# Nanobody replacements against the toxin RelE

The target is the addiction module toxin RelE from Phyllobacterium zundukense.

Target sequence: MKQLKFLGDSIKRLRDFPAFARQDAGYQLDKVQRGEEPDDYKPMPSISRGVAEIRIWDDSGTYRLIYTAKMPDAVCVLSVFQKKTQTTRAQEIRLA

Starting nanobody (VHH), numbered sequentially along the chain: QVQLQESGGGLVQAGGSLRLSCAASGSIFSDDDNGWYRQAPGKQRELLASITDDDKTTYADSVKDRFTISRDNAKNTVYLQINSLKPEDTAVYYCNSLVLREDGTLEIYWGQGTQVTVSS

All structures and binding effects here are computed, not measured, and reflect how a structure prediction model judges each interface.

## R101E + G104N

In the binder's CDR3, R101 forms a backbone hydrogen bond with target R15, and G104 grazes target L4, F6 and I11. Predicted binding is essentially unchanged, so the starting design remains the running best. E101 keeps the hydrogen bond, as suits a contact made through the main chain. N104 rests against target I11, but binder L100 loses target F6 and I11, suggesting that contacts are merely redistributed.

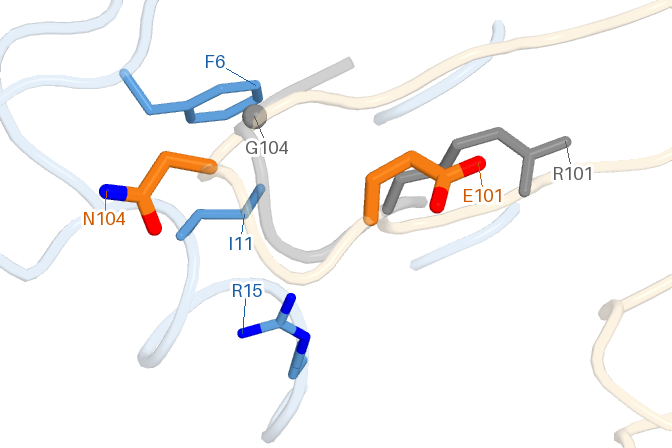
R101E and G104N with target F6, I11 and R15, showing old side chains in gray, new ones in orange and target residues in blue. These views use one predicted model apiece and draw its polar contacts as dashes; some don't hold up in repeat predictions, and the text doesn't count them.

## G35R + G104N

G35 in CDR1 lies at the edge of contact with target Q23, and G104 again starts with little hold on the target. This variant is predicted to bind far more weakly and is dropped. No reliable bound arrangement emerges. Because G104N was tolerated in the previous pair, the likelier cause is R35, which may be too large for the space beside target Q23.

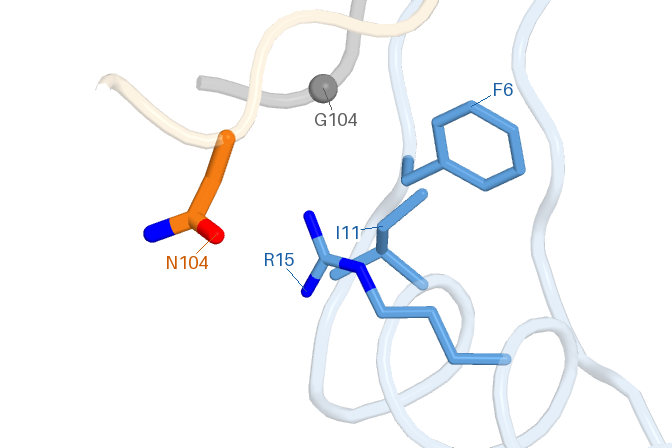
G104N near target F6, I11 and R15, with the variant superimposed on the earlier design's pose.

## G35A + E102R

G35 skims target Q23, while E102 in CDR3 skims target R15. The pair outperforms the starting design in silico and becomes the running best. A35 sits against target Q23, and binder Y37 trades its hydrogen bond to that residue's backbone for close packing. The added methyl may fill a small gap. R102 lies along target R15 despite their like charges, and neither replacement can be credited separately.

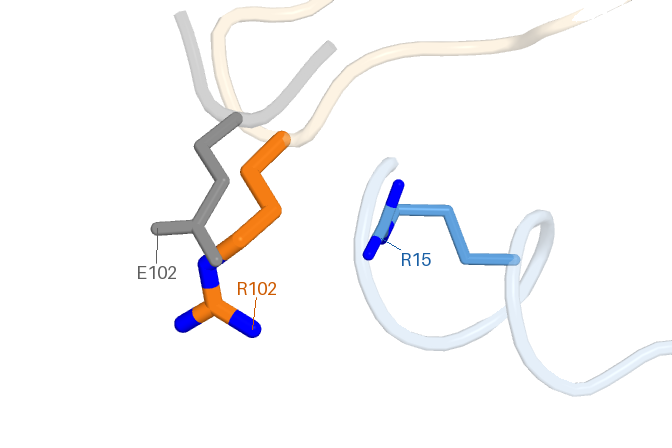
E102R beside target R15.

## D33W + N96T

D33 in CDR1 forms a salt bridge with target R22, and N96 in CDR3 hydrogen-bonds to target Q23. The modelled interaction gets much weaker, and the variant is discarded. Its placement on the target is uncertain. Tryptophan cannot form the salt bridge, and threonine may be too short to reach target Q23, so either change could be responsible.

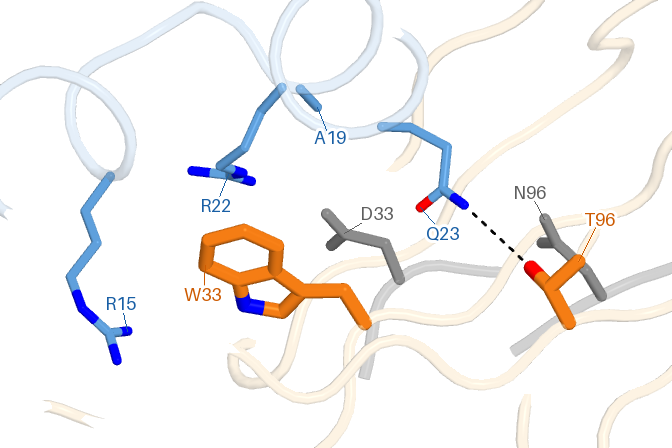
D33W and N96T with target R15, A19, R22 and Q23.

## L98M

L98 in CDR3 lies against target Q23 and G26. Methionine performs about the same in silico, so leucine stays. M98 keeps both contacts and reaches target R22, while binder L106 loses target L29. A flexible, unbranched side chain appears to fit here, without a net benefit.

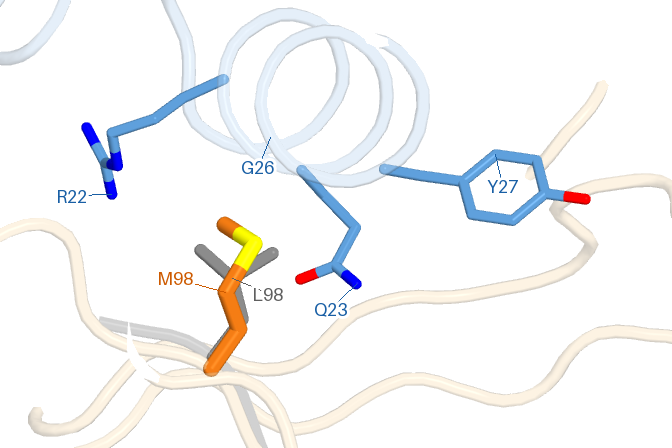
L98M with target R22, Q23, G26 and Y27.

## S50F + L106E

S50 in CDR2 brushes target A19 and F20, while L106 in CDR3 covers target L4, G26, L29 and D30. The replacements are predicted to impair binding severely and are not kept. The model cannot settle on a complex. Glutamate would bring a negative charge to a largely nonpolar patch next to target D30, and phenylalanine may crowd the target helix.

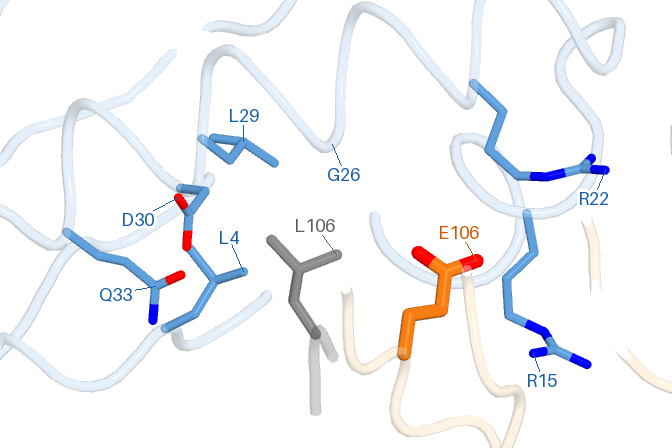
L106E among target L4, R15, R22, G26, L29, D30 and Q33, with the variant overlaid on the earlier design's pose.

## T52V + Y59W

Both positions are in CDR2, where T52 is marginally in contact with target A19, and Y59 with target F20 and D59. The variant underperforms in silico, leaving the running best in place. V52 closes on target A19, but W59 remains peripheral. Binder R102 loses its packing with target R15, and binder L106 loses target G26 and L29, which may outweigh the local gain.

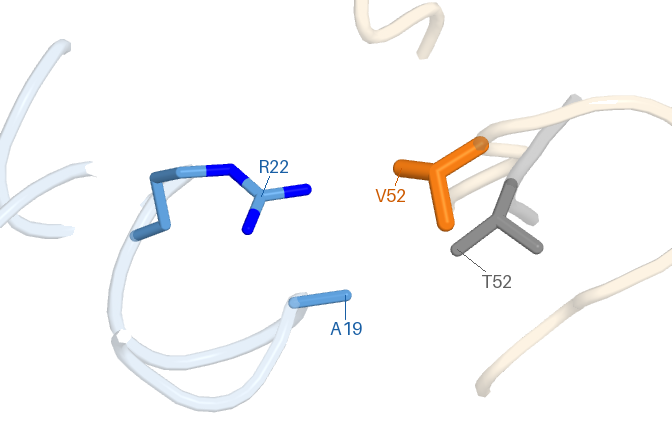
T52V with target A19 and R22.

## D33H + Y59R

D33 pairs with the charge of target R22, while Y59 only brushes the target. Binding is predicted to weaken, and neither replacement is retained. H33 touches target A19 and R22 without a salt bridge, and R59 only grazes target F20. Losing the charge pair is a plausible cause, although Y59R may contribute.

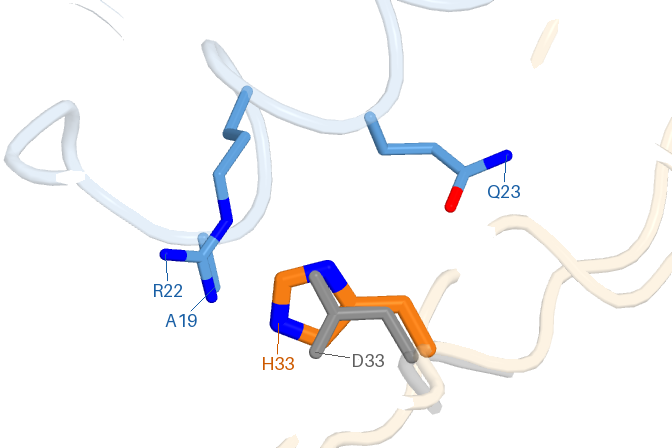
D33H with target A19, R22 and Q23.

## Y59A + N96K

Y59 sits at the rim near target F20 and D59, and N96 hydrogen-bonds to target Q23. This variant underperforms by a wide margin in silico and is set aside. It yields no trustworthy binding geometry. A long, charged lysine may not fit where asparagine meets target Q23, and removing the tyrosine ring could also unsettle the binder itself.

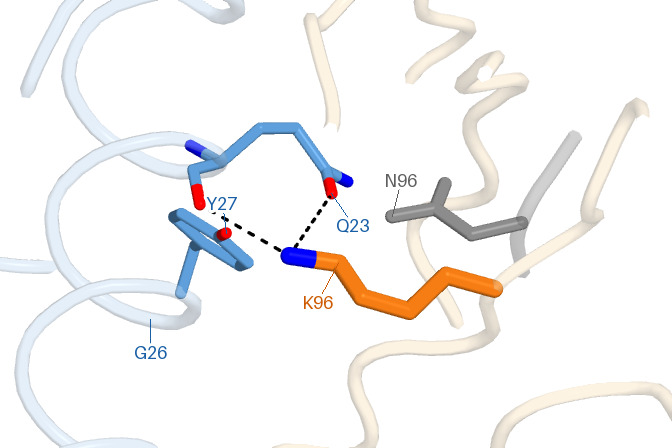
N96K with target Q23, G26 and Y27.

## S50T + L98V

S50 lightly touches target A19 and F20, and L98 rests on target Q23 and G26. The modelled interaction gets far weaker, so the running best stands. T50 gains contact with target F20 and Q23, but V98 loses target G26 and scarcely reaches Q23. Since leucine and methionine both serve at position 98, valine may be too short, though T50 is not ruled out.

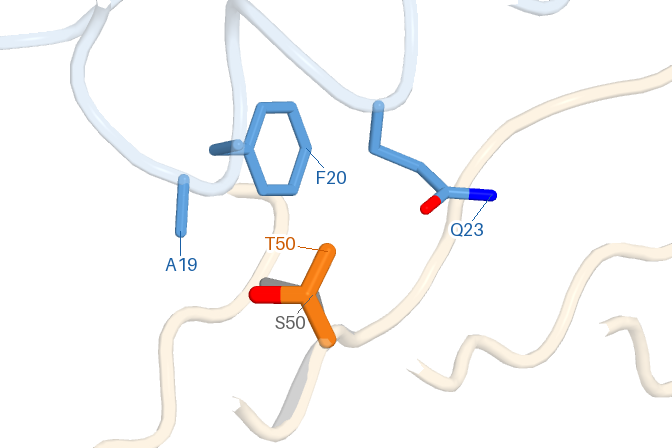
S50T with target A19, F20 and Q23.

## L100K + R102S

L100 in CDR3 nestles against target F6, L14 and R15 and makes a backbone hydrogen bond to R15, which binder R102 also touches. The pair is predicted to impair binding and is not adopted. K100 retains only packing with target R15, and S102 has no consistent partner. Lysine is probably a poor match for a hydrophobic patch bordered by arginine.

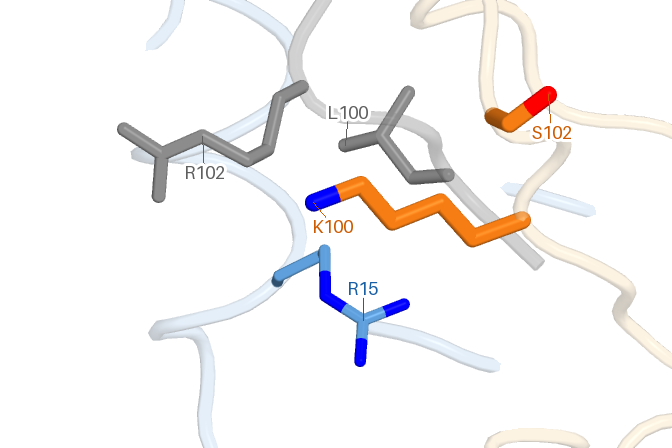
L100K and R102S near target R15, with the old binder superimposed on the new pose.

## A35K + I108L

A35 abuts target Q23, and I108 in CDR3 touches target D30. The variant is predicted to bind much more weakly and is dropped. No dependable pose is found. I108L is chemically mild, whereas K35 echoes the earlier arginine, so the result again suggests that position 35 has no room for a long, charged side chain.

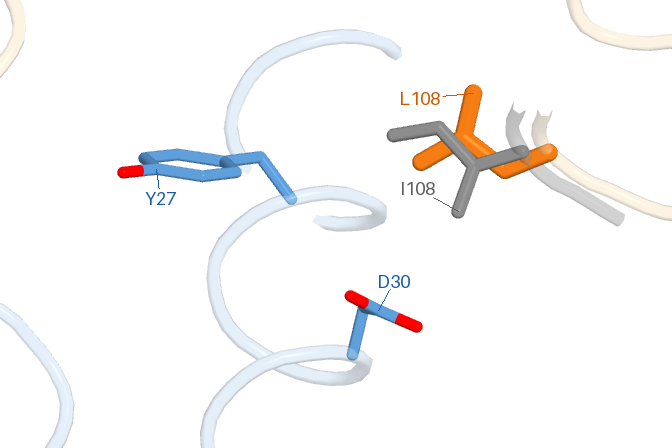
I108L near target Y27 and D30, with the variant placed on the earlier design's pose.

## N96V

N96 hydrogen-bonds to target Q23. Valine underperforms in silico, and asparagine is retained. V96 makes only glancing contact with target Q23, and binder Y37 shifts its hydrogen bond from that residue's side chain to its backbone. This single replacement suggests that the asparagine amide helps hold the polar network together, consistent with the threonine and lysine variants.

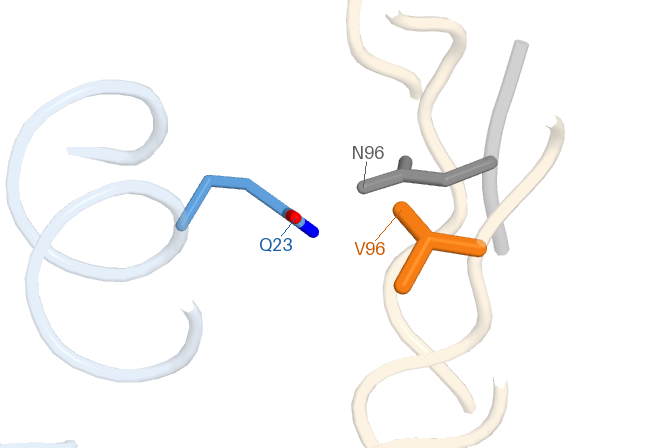
N96V beside target Q23.

## T58G

T58 in CDR2 leans on target F20. With glycine the modelled interaction gets stronger, and this variant becomes the running best. G58 has little contact with target F20, but binder S50 now meets the ring. Removing the branched side chain may let CDR2 settle more comfortably around it, although the contacts alone do not establish this.

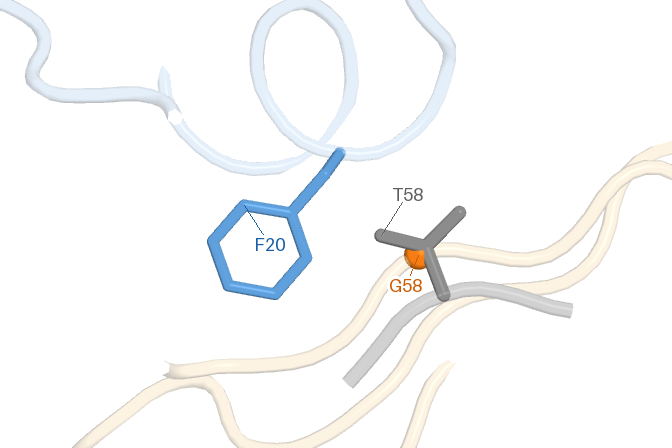
T58G beside target F20.

## S50P + R102Q

S50 now contacts target F20, and R102 lies against the like-charged target R15. The pair makes no clear difference to predicted binding and is not carried forward. P50 touches target A19, F20 and Q23, and binder D53 gains a salt bridge to target R22. Q102 has only fleeting contacts, and binder L98 loses target Q23, so gains and losses may cancel.

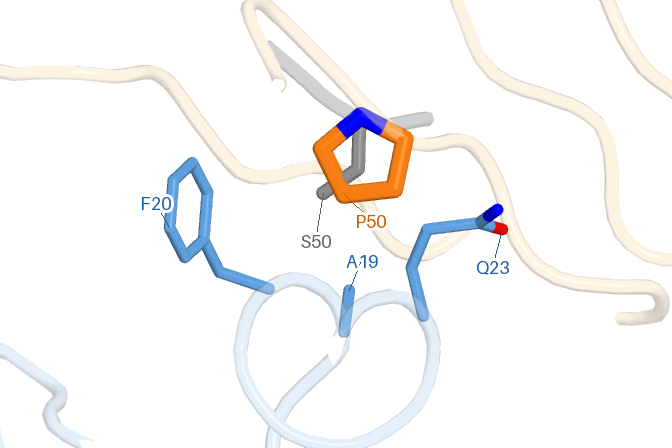
S50P with target A19, F20 and Q23.

## L98Q + I108V

L98 offers a nonpolar surface to target Q23 and G26, and I108 meets target D30. The variant is predicted to bind more tightly and becomes the running best. Q98 keeps the packing and adds hydrogen bonds to the side chain and backbone of target Q23. V108 still touches target D30, and binder S50 gains a hydrogen bond to the backbone of target A19. Glutamine's combination of reach and polarity is the likelier explanation, though the replacements are not separated.

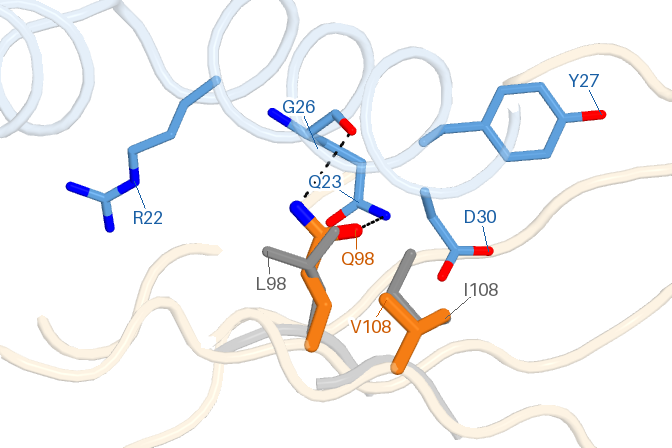
L98Q and I108V with target R22, Q23, G26, Y27 and D30.

## A35G + L100Y

A35 contacts target Q23, while L100 fits against target F6, I11, L14 and R15 and hydrogen-bonds to R15 through the backbone. The variant is about level with the running best in silico and is not kept. G35 retreats from target Q23, and Y100 holds only target I11 and R15. Both CDR3 backbone hydrogen bonds to target R15 disappear. New bonds from binder D53 to target R15 and from binder Y37 to the backbone of target Q23 may compensate.

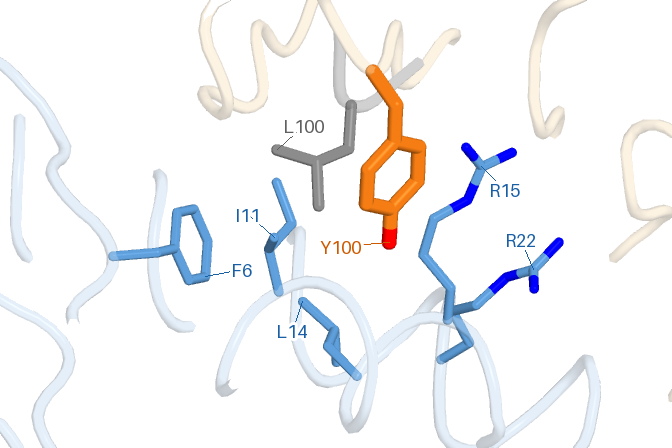
L100Y with target F6, I11, L14, R15 and R22.

## L100Y + R101Y

L100 occupies the hydrophobic patch around target F6, I11 and L14, and both L100 and R101 make backbone hydrogen bonds with target R15. The modelled interaction gets weaker, and the pair is discarded. Y100 again keeps only target I11 and R15, and Y101 makes no lasting contact. Binder Q98 also loses its bond to the side chain of target Q23, suggesting that the loop is displaced.

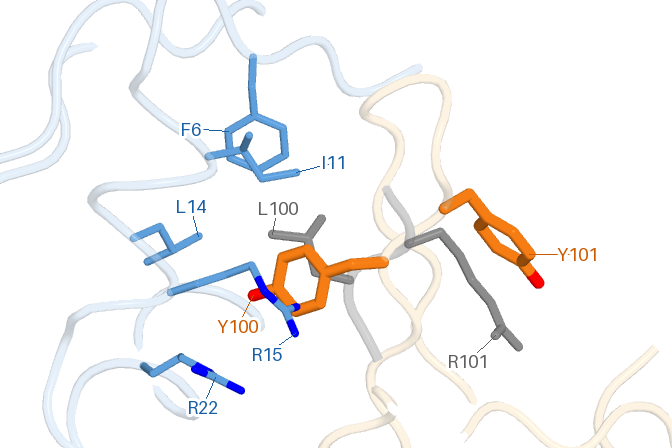
L100Y and R101Y with target F6, I11, L14, R15 and R22.

## L100Y

L100, which spans target F6, I11, L14 and R15, is here replaced alone. Tyrosine is predicted to impair binding, so leucine stays. Y100 gives up target F6 and L14, the backbone bonds to target R15 vanish, and binder Q98 again loses its side-chain bond to target Q23. The ring probably fits this patch less well than leucine does. The earlier neutral result with A35G implies that glycine offsets this cost, perhaps by leaving room for adjustment.

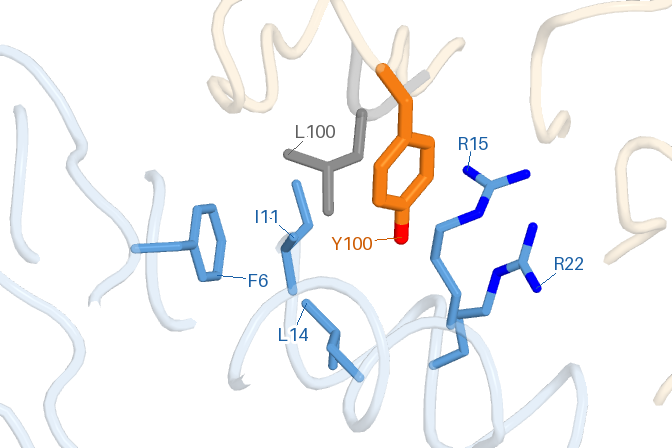
L100Y among target F6, I11, L14, R15 and R22.

## The overall best design

The best design carries G35A + T58G + L98Q + E102R + I108V and is predicted to bind far more tightly than the starting nanobody.

Final sequence: QVQLQESGGGLVQAGGSLRLSCAASGSIFSDDDNAWYRQAPGKQRELLASITDDDKTGYADSVKDRFTISRDNAKNTVYLQINSLKPEDTAVYYCNSQVLRRDGTLEVYWGQGTQVTVSS

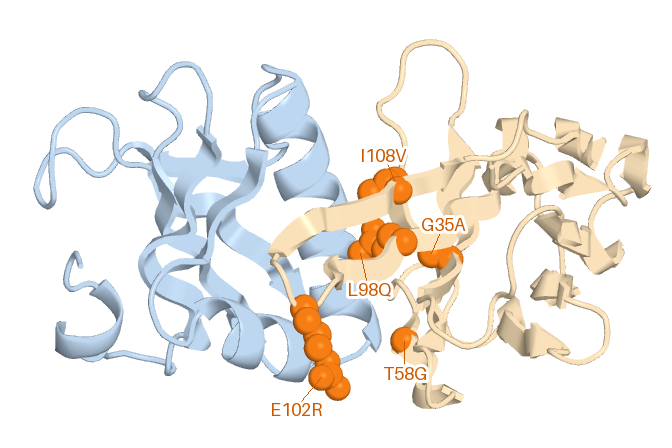
The whole final complex, with the target in pale blue, the binder in pale orange and side chains that differ from the start as orange spheres.

## What the predictions favor for this target

The modelled interface centers on target Q23. Binder Y37, N96 and Q98 hydrogen-bond to it, while A35, L47 and S50 pack around it. The predictions favor asparagine at binder position 96, a side chain with enough reach at 98, preferably glutamine, and alanine or glycine at 35.

At target F6, I11, L14 and R15, they favor leucine at binder position 100, with the backbone of positions 100 and 101 placed to bond with target R15. Binder L106 gives nonpolar cover to target L4 and G26, and framework Y37 and W110 flank target Y27. Target R22 appears to suit acidic partners, here binder D33 and D53. Near target F20, small side chains are favored: glycine at binder position 58 and serine or proline at 50.

The clearest things to avoid, each tested alone, are valine at binder position 96 and tyrosine at 100. Evidence from paired replacements also argues, less firmly, against long basic residues at 35 or 96, charges at 100 or 106, valine at 98, phenylalanine or threonine at 50, and the loss of D33 or Y59.